# A nanobody against a heavy-metal-associated domain

The surface this binder covers combines two helical stretches with their adjoining loops, mixing hydrophobic side chains, exposed backbone and charged groups. It belongs to a heavy-metal-associated domain-containing protein from a Rhodocyclaceae bacterium.

Target: MNTARFRVAATILSLAQLFAAPGAAIAEAPAPATVVRHTLHVEGMVGDSCPVLITAALRHVDGIHHVEASYATRSATVEYDPGRIGLQRIRRTILRQAGFETTVAQ

Starting nanobody: QVQLQESGGGLVQAGGSLRLSCAASGTRVRIYFMGWYRQAPGKERELVAGITIAGYTAYADSVKSRFTISRDNAKNTVYLQMNSLKPEDTAVYYCAAVVSGPNAKRYWGQGTQVTVSS

Predicted complex (target, then binder):
């Protein structure tokens, strides 16, 4: 049942390990795919619909695992497999499909 | 080069409606995004509404529910239906388009004036 909480604590058994190996029965670790995360500044956002447009533009792109866009911070954070797609192509897709220019935030 | 031709601006009383059109020409390339920006005197140009080739839309909060963007991909034309117009909607409205190609970038039309009188 449950809970992927923080740790248990549980002192424990079979698995406790100090570095934690969880490896506990619950799959708390994702597959060991290589994922890079970058946050982009997005120019020209003017309302809450703009994050939806950016997310939709990237959802069908091979190699992207997660996209989160925010009007409050005028940014988009992308997590992607650099072996399948590069940041320049991601930025180009946002420009072409959603109409927003971006710069790399750091 | 892409050329964008806006039309449909004019003078209208508050509460009225206008429909803007923008046709893209001068190239055979696909127009991936089209949108409308506006600039009022003394203000910076701001995005009003945008639509992708796939049909996703986005609107500025100040025009949500009053404006509707649509596009005809076969004609490379975008439309902005503006209802319930207010004096603060008075501005020059510019069409923008993003095209494919090695130099993908945003292109602008010449602008069309919309004036909403009270």
């Amino acid at each position: 049942m449950n809970t992927a909480r923080f740790r248990v604590a549980a002192t424990i058994l079979s698995l406790a390990q100090l570095f934690a190996a969880p490896g506990a029965a619950i799959a708390e670790a994702p597959a060991p795919a290589t994922v890079v995360r970058h946050t982009l500044h997005v120019e020209g956002m003017v309302g809450d619909s703009c994050p939806v447009l950016i997310t939709a533009a990237l959802r069908h792109v091979d190699g992207i695992h997660h996209v989160e866009a925010s009007y409050a911070t005028r940014s988009a954070t992308v997590e992607y497999d650099p072996g399948r797609i590069g940041l320049q192509r991601i930025r180009r897709t946002i420009l072409r499909q959603a109409g927003f220019e971006t710069t790399v935030a750091q | 080069q892409v050329q964008l031709q806006e039309s449909g601006g004019g003078l209208v009383q508050a509460g009225g409606s206008l429909r803007l059109s923008c046709a893209a020409s001068g190239t055979r390339v696909r127009i991936y995004f089209m949108g409308w920006y506006r600039q009022a005197p003394g203000k910076e140009r701001e995005l009003v509404a945008g639509i992708t080739i796939a049909g996703y839309t986005a609107y500025a909060d100040s025009v949500k529910s009053r404006f509707t963007i649509s596009r005809d991909n076969a004609k490379n034309t975008v439309y902005l239906q503006m209802n319930s117009l207010k004096p603060e909607d008075t501005a020059v409205y510019y069409c923008a388009a993003v095209v494919s190609g090695p130099n993908a970038k945003r292109y602008w039309g010449q602008g069309t004036q919309v004036t909403v009188s009270s």

All structures and binding effects here are computed estimates, untested by experiment. Numbering runs sequentially along each chain, without an antibody scheme. Each candidate carries mutations in the binder and is compared with the parent sequence, the best design up to that point.

## The three CDR loops

Say we engineer Y32H/A58V into the binder. Its Tyr32, in CDR1, lies against target Arg96, and its Ala58, in CDR2, against target Ser49, Cys50 and Leu53. Gain, loss, or no real change?

Result: A predicted loss, with no reliable binding pose. Valine may crowd the alanine's site, but either mutation could be responsible.

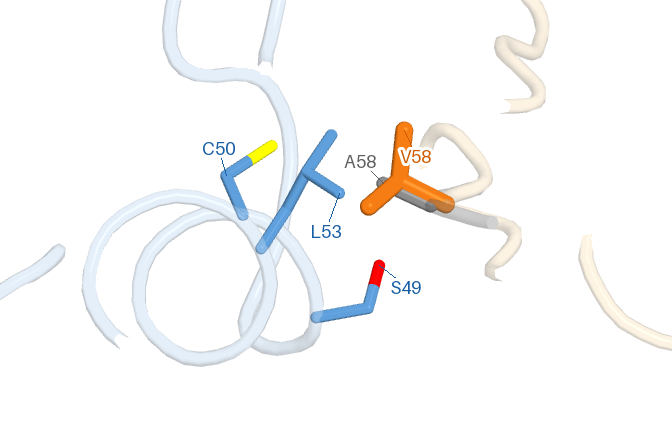
A58V beside target Ser49, Cys50 and Leu53, with the old side chain gray, the new one orange and target residues blue. Only one of the repeated predictions is pictured each time, with dashes for its possible hydrogen bonds; some don't hold up in repeat predictions, and the text doesn't count them.

Is A104Y/R106S worth pursuing? In CDR3, binder Ala104 touches target Arg96, while binder Arg106 forms a salt bridge with target Glu101 and a hydrogen bond to the Gly99 backbone.

Result: No, it is predicted to bind worse, and its placement is uncertain. Serine lacks arginine's reach and charge, though tyrosine's bulk may also matter.

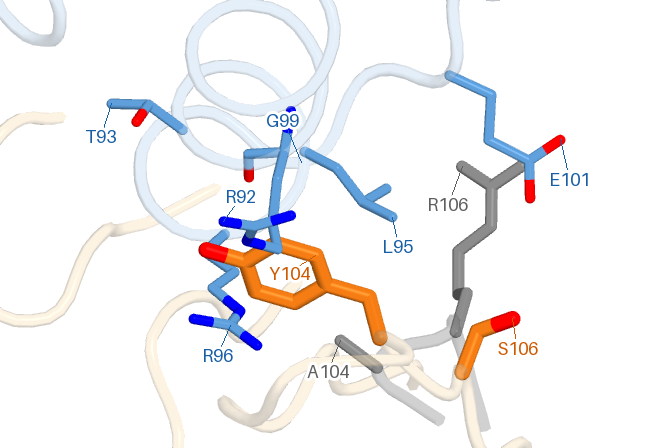
A104Y/R106S overlaid on the parent pose, near target Arg96, Gly99 and Glu101.

Binder Gly101 hydrogen-bonds through its backbone to target Arg96, and binder Arg106 holds target Gly99 and Glu101. Does G101P/R106S help or hurt?

Result: It hurts badly in the prediction, leaving no dependable pose. Proline restricts the backbone and has no amide hydrogen. R106S is common to this candidate and the previous one, making it a suspect, though it is not isolated.

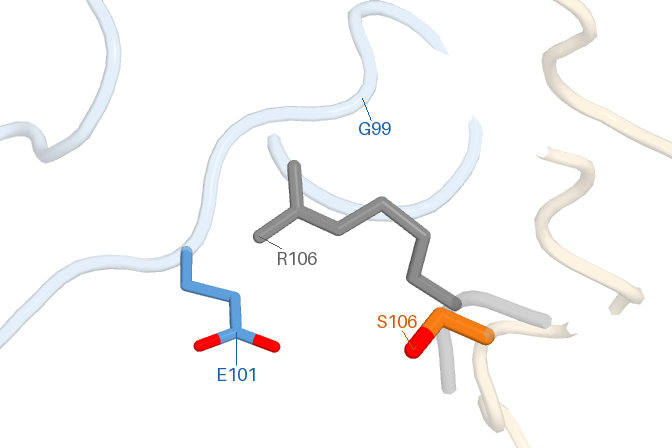
R106S overlaid on the parent pose, near target Gly99 and Glu101.

Y32W enlarges the binder ring that rests on target Arg96. Which label fits: beneficial, detrimental, or neutral?

Result: Detrimental, as modelled, with no convincing pose. Tryptophan often stacks well on arginine, but its double ring may be awkward to fit here.

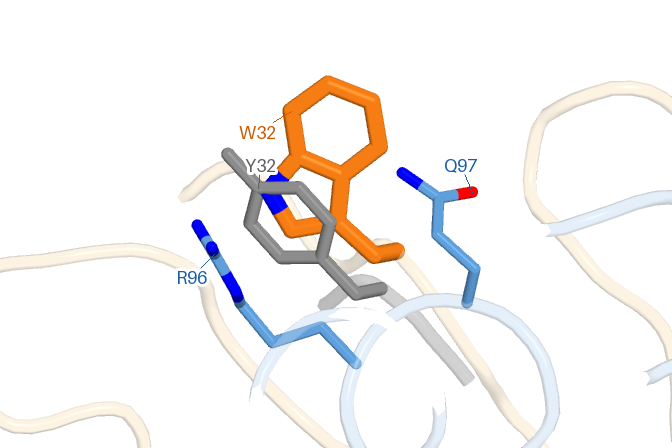
Y32W beside target Arg96 and Gln97.

Binder Thr52 grazes target Leu53, Gln97 and Ala98, and binder Ser100 just reaches target Arg96. How should T52D/S100Y rank against the parent sequence?

Result: Far below it in predicted binding, without a settled pose. A charge beside leucine could be costly, as could a large ring in CDR3. The starting design remains the parent sequence.

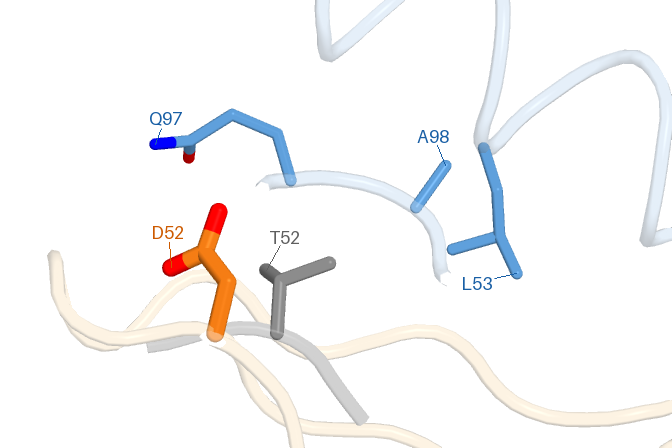
T52D beside target Leu53, Gln97 and Ala98.

## CDR2 and CDR3 against the helices

Binder Tyr56, in CDR2, leans on the target's helical Leu53 and Ala56. Say we introduce Y56L. Gain, loss, or no real change?

Result: A large predicted gain, and Y56L is carried forward. Leucine only brushes target Val52, Leu53 and Ala56, so extra contact does not explain it. Perhaps a smaller hydrophobic side chain lets CDR2 sit more comfortably on the helix.

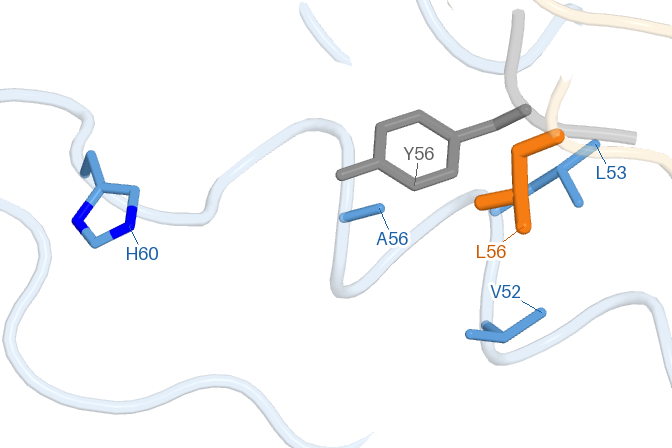
Y56L beside target Val52, Leu53, Ala56 and His60.

Binder Tyr59 makes a backbone hydrogen bond to target Ser49, and binder Ala104 now meets target Leu95 and Arg96. Is Y59D/A104S worth pursuing?

Result: No, its predicted binding is far worse. Asp59 keeps the hydrogen bond, but Ser104 hardly reaches target Leu95. Binder Thr52 loses its packing on target Leu53, and binder Lys64 its salt bridge with target Asp48. A new negative charge near that aspartate and a polar group at 104 are both plausible causes.

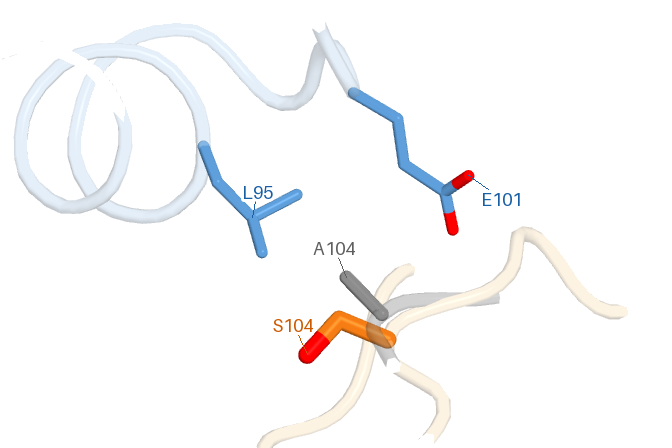
A104S near target Leu95 and Glu101, with the old binder overlaid on the new pose.

R106G removes the binder side chain that bonds to target Gly99 and Glu101. Does it help or hurt?

Result: It hurts greatly in the model, and no trustworthy pose emerges. This single mutation suggests that arginine's polar contacts anchor CDR3, in line with both R106S candidates, although glycine may also loosen the loop.

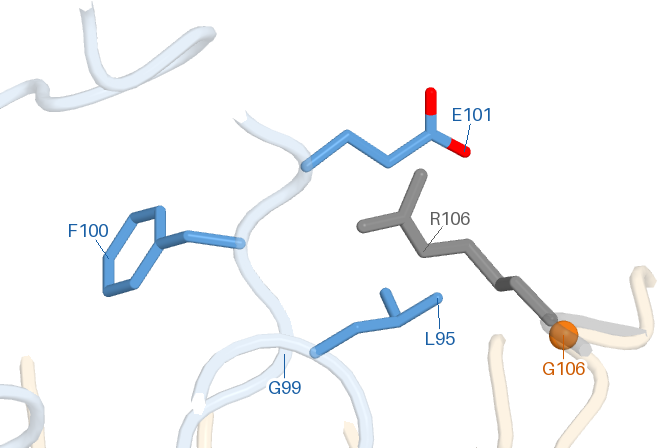
R106G overlaid on the parent pose, near target Leu95, Gly99, Phe100 and Glu101.

A104P replaces the binder alanine lying against target Leu95 and Arg96. Beneficial, detrimental, or neutral?

Result: Beneficial, by prediction, and A104P joins Y56L in the parent sequence. Proline packs against target Arg92 and Arg96. Its compact ring probably suits the hydrocarbon stems of those arginines and may stiffen CDR3.

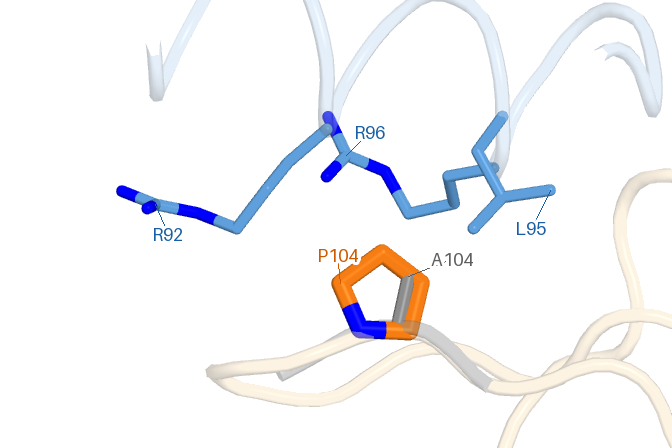
A104P beside target Arg92, Leu95 and Arg96.

## The stretch from target Leu95 to Gly99

Binder Tyr32 now rests on target Arg96 and Gln97. Where should Y32N rank against the parent sequence?

Result: About level in predicted binding, so it is not kept. Asparagine touches only Gln97, and binder Leu56 loses its packing on target Val52 and Leu53. The aromatic ring appears dispensable, though the contacts do not explain why these losses cost so little.

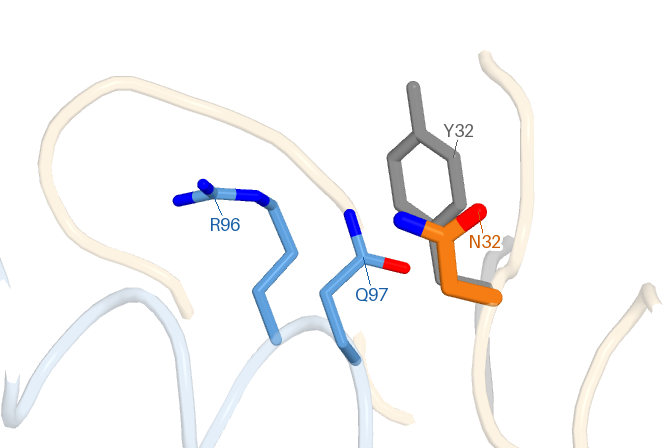
Y32N beside target Arg96 and Gln97.

Binder Val98, in CDR3, sits against target Leu95 and Arg96. Say we make V98Y. Gain, loss, or no real change?

Result: A large predicted loss. Tyrosine touches target Leu95 and Gly99 and even hydrogen-bonds to the Gly99 backbone. Yet binder Pro104 loses target Arg96, and binder Leu56 loses target Val52 and Leu53. The ring probably shifts the binder, costing more than the new bond repays.

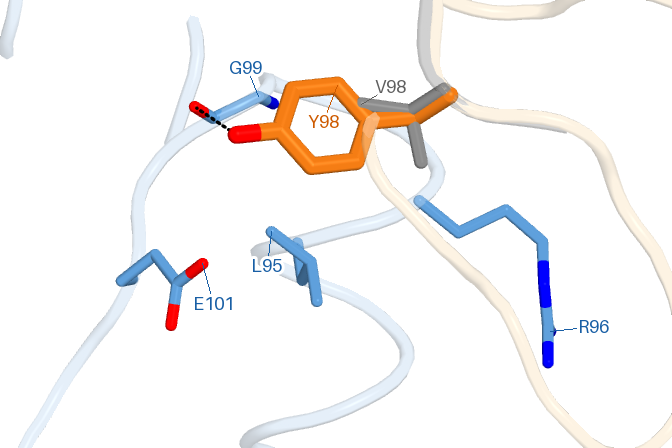
V98Y beside target Leu95, Arg96, Gly99 and Glu101.

Binder Phe33, in CDR1, covers target Ala98 and Gly99, while binder Thr57 skims target Ser49 and Leu53. Is F33Y/T57F worth pursuing?

Result: No, it is expected to bind far worse. Both new residues keep their predecessors' partners, but binder Thr52 loses its packing on target Leu53, and binder Leu56 on target Val52 and Leu53. Added bulk at either position may displace CDR2.

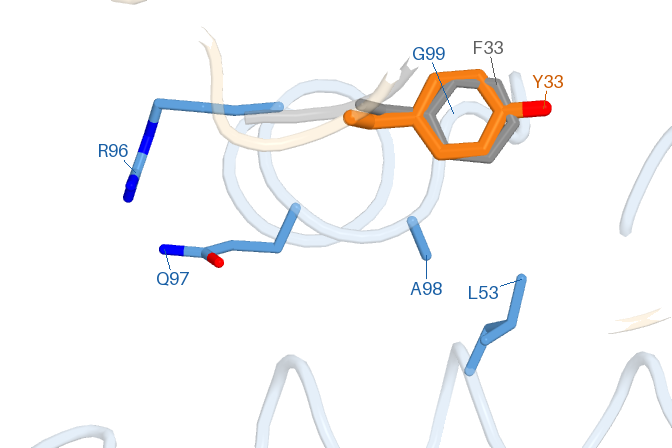
F33Y beside target Leu53 and Arg96 through Gly99.

## Around target Leu53 and Ala98

Binder Thr52 is packed against target Leu53, while binder Gly101 now has no lasting target contact. Does T52N/G101D help or hurt?

Result: It helps, according to the prediction, and both mutations enter the parent sequence. Asn52 still meets target Leu53, Asp101 finds no steady partner, and binder Val98 loses target Arg96. These contacts do not explain the gain, and neither mutation can be credited alone.

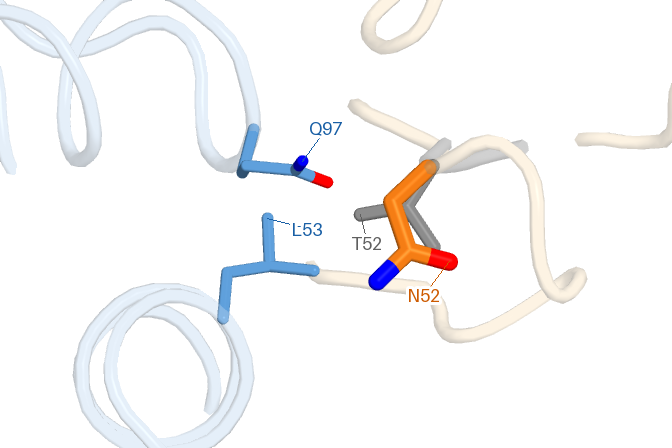
T52N beside target Leu53 and Gln97.

Binder Phe33 lies over target Ala98 and Gly99, and binder Leu56 against target Val52 and Leu53. Is F33L/L56I beneficial, detrimental, or neutral?

Result: Strongly detrimental, as computed. Ile56 keeps the same partners, while Leu33 touches target Gln97 and Ala98 but not Gly99. Binder Val98 trades target Leu95 for Arg96. The missing ring may change how the binder sits, though the pair cannot establish that.

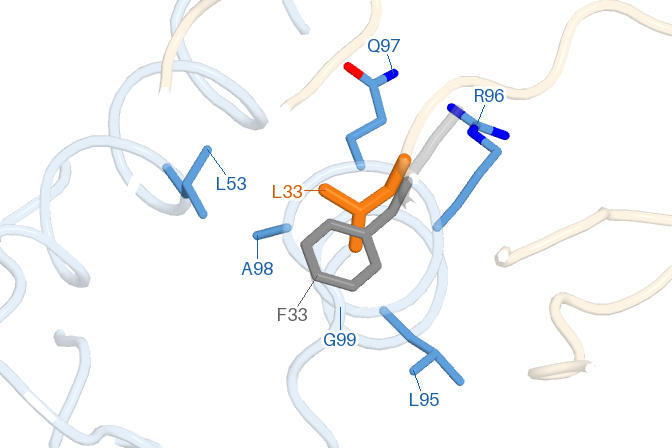
F33L beside target Leu53 and Leu95 through Gly99.

Binder Ala58 nestles among target Ser49, Cys50 and Leu53. How should A58D rank against the parent sequence?

Result: Far below it in predicted binding, with no credible pose. Aspartate probably brings both bulk and charge into a tight site near target Asp48.

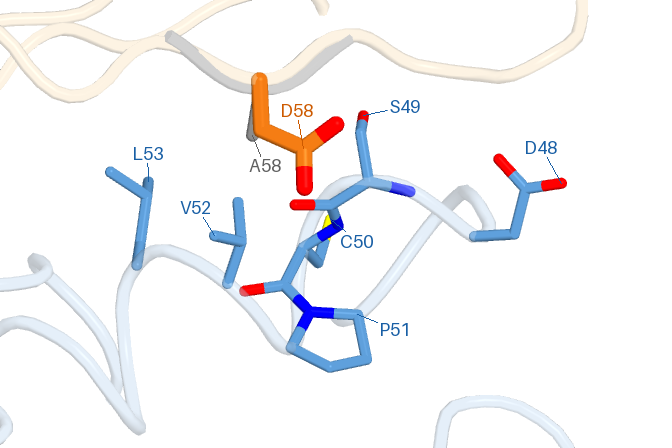
A58D overlaid on the parent pose, near target Asp48 through Leu53.

Say we try A58F instead, putting a hydrophobic ring where alanine meets target Ser49, Cys50 and Leu53. Gain, loss, or no real change?

Result: A large predicted loss, again without a reliable pose. Charged and hydrophobic replacements both fare badly, so size is the likely limit. The earlier candidate containing A58V fits that reading.

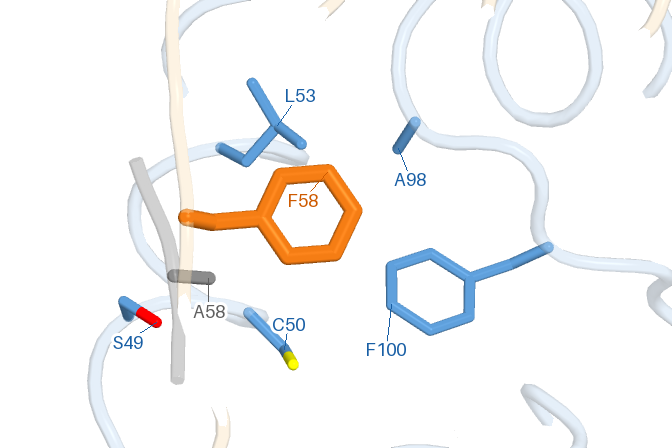
A58F beside target Ser49, Cys50, Leu53, Ala98 and Phe100.

Y32R puts a positive charge where binder Tyr32 meets target Arg96 and Gln97. Is it worth pursuing?

Result: Not for binding, which is predicted to stay about the same, so tyrosine stays. Arginine keeps both partners, while binder Ser100 loses target Arg96. The position seems tolerant of polar side chains, even though tryptophan fared worse in the starting design.

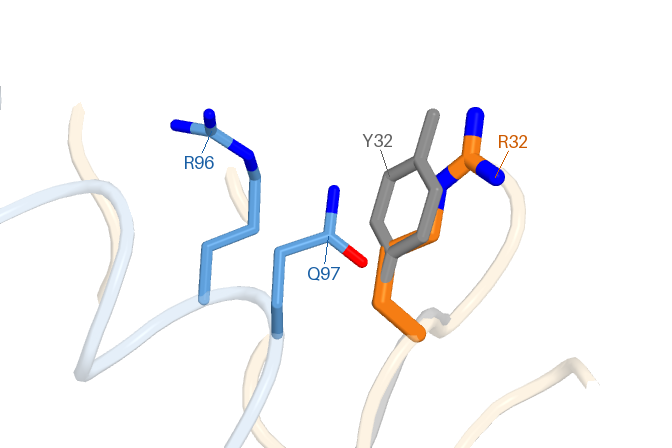
Y32R beside target Arg96 and Gln97.

Does F33L alone, replacing the binder ring over target Ala98 and Gly99, help or hurt?

Result: It hurts severely in the model. Leucine retains only Ala98. Binder Asn52 loses target Leu53, and binder Val98 again swaps target Leu95 for Arg96. This mutation is enough to account for the F33L/L56I loss, probably because a flat ring covers this small-residue surface better than a branched chain.

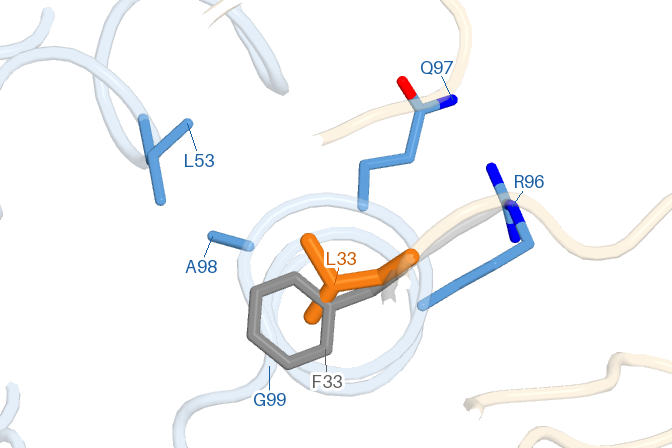
F33L beside target Leu53 and Arg96 through Gly99.

## What this target wants

The best design carries T52N/Y56L/G101D/A104P. It is predicted to bind far better than the start, with a confidently modelled interface.

Final nanobody: QVQLQESGGGLVQAGGSLRLSCAASGTRVRIYFMGWYRQAPGKERELVAGINIAGLTAYADSVKSRFTISRDNAKNTVYLQMNSLKPEDTAVYYCAAVVSDPNPKRYWGQGTQVTVSS

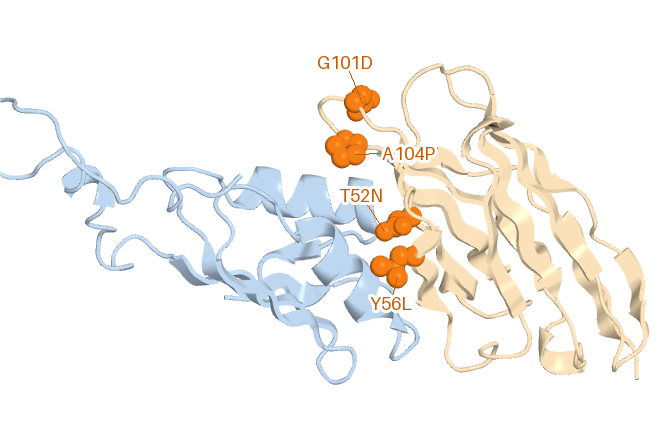
The final complex, with the target pale blue, the binder pale orange and the mutated side chains as orange spheres.

Against the target helix bearing Leu53, the predictions favor leucine over tyrosine at binder position 56 and tiny alanine at 58. Along target Arg92 to Gly99, they favor the binder's flat Phe33, compact Val98 and Pro104, and long, positive Arg106, which retains its hydrogen bond to the Gly99 backbone. Binder Asn52 and Asp101 are supported only as a pair, while position 32 accepts tyrosine, asparagine or arginine.

The framework also contributes in the model, though these positions were never varied: binder Leu47 and Ala60 meet target Val46, binder Asp61 hydrogen-bonds to that loop's backbone, and binder Lys64 pairs with target Asp48.

The predictions argue against bulk or charge at binder position 58, tyrosine at 98, tryptophan at 32, leucine at 33 and removal of Arg106. They favor side chains that fit without disturbing the packing of the other loops.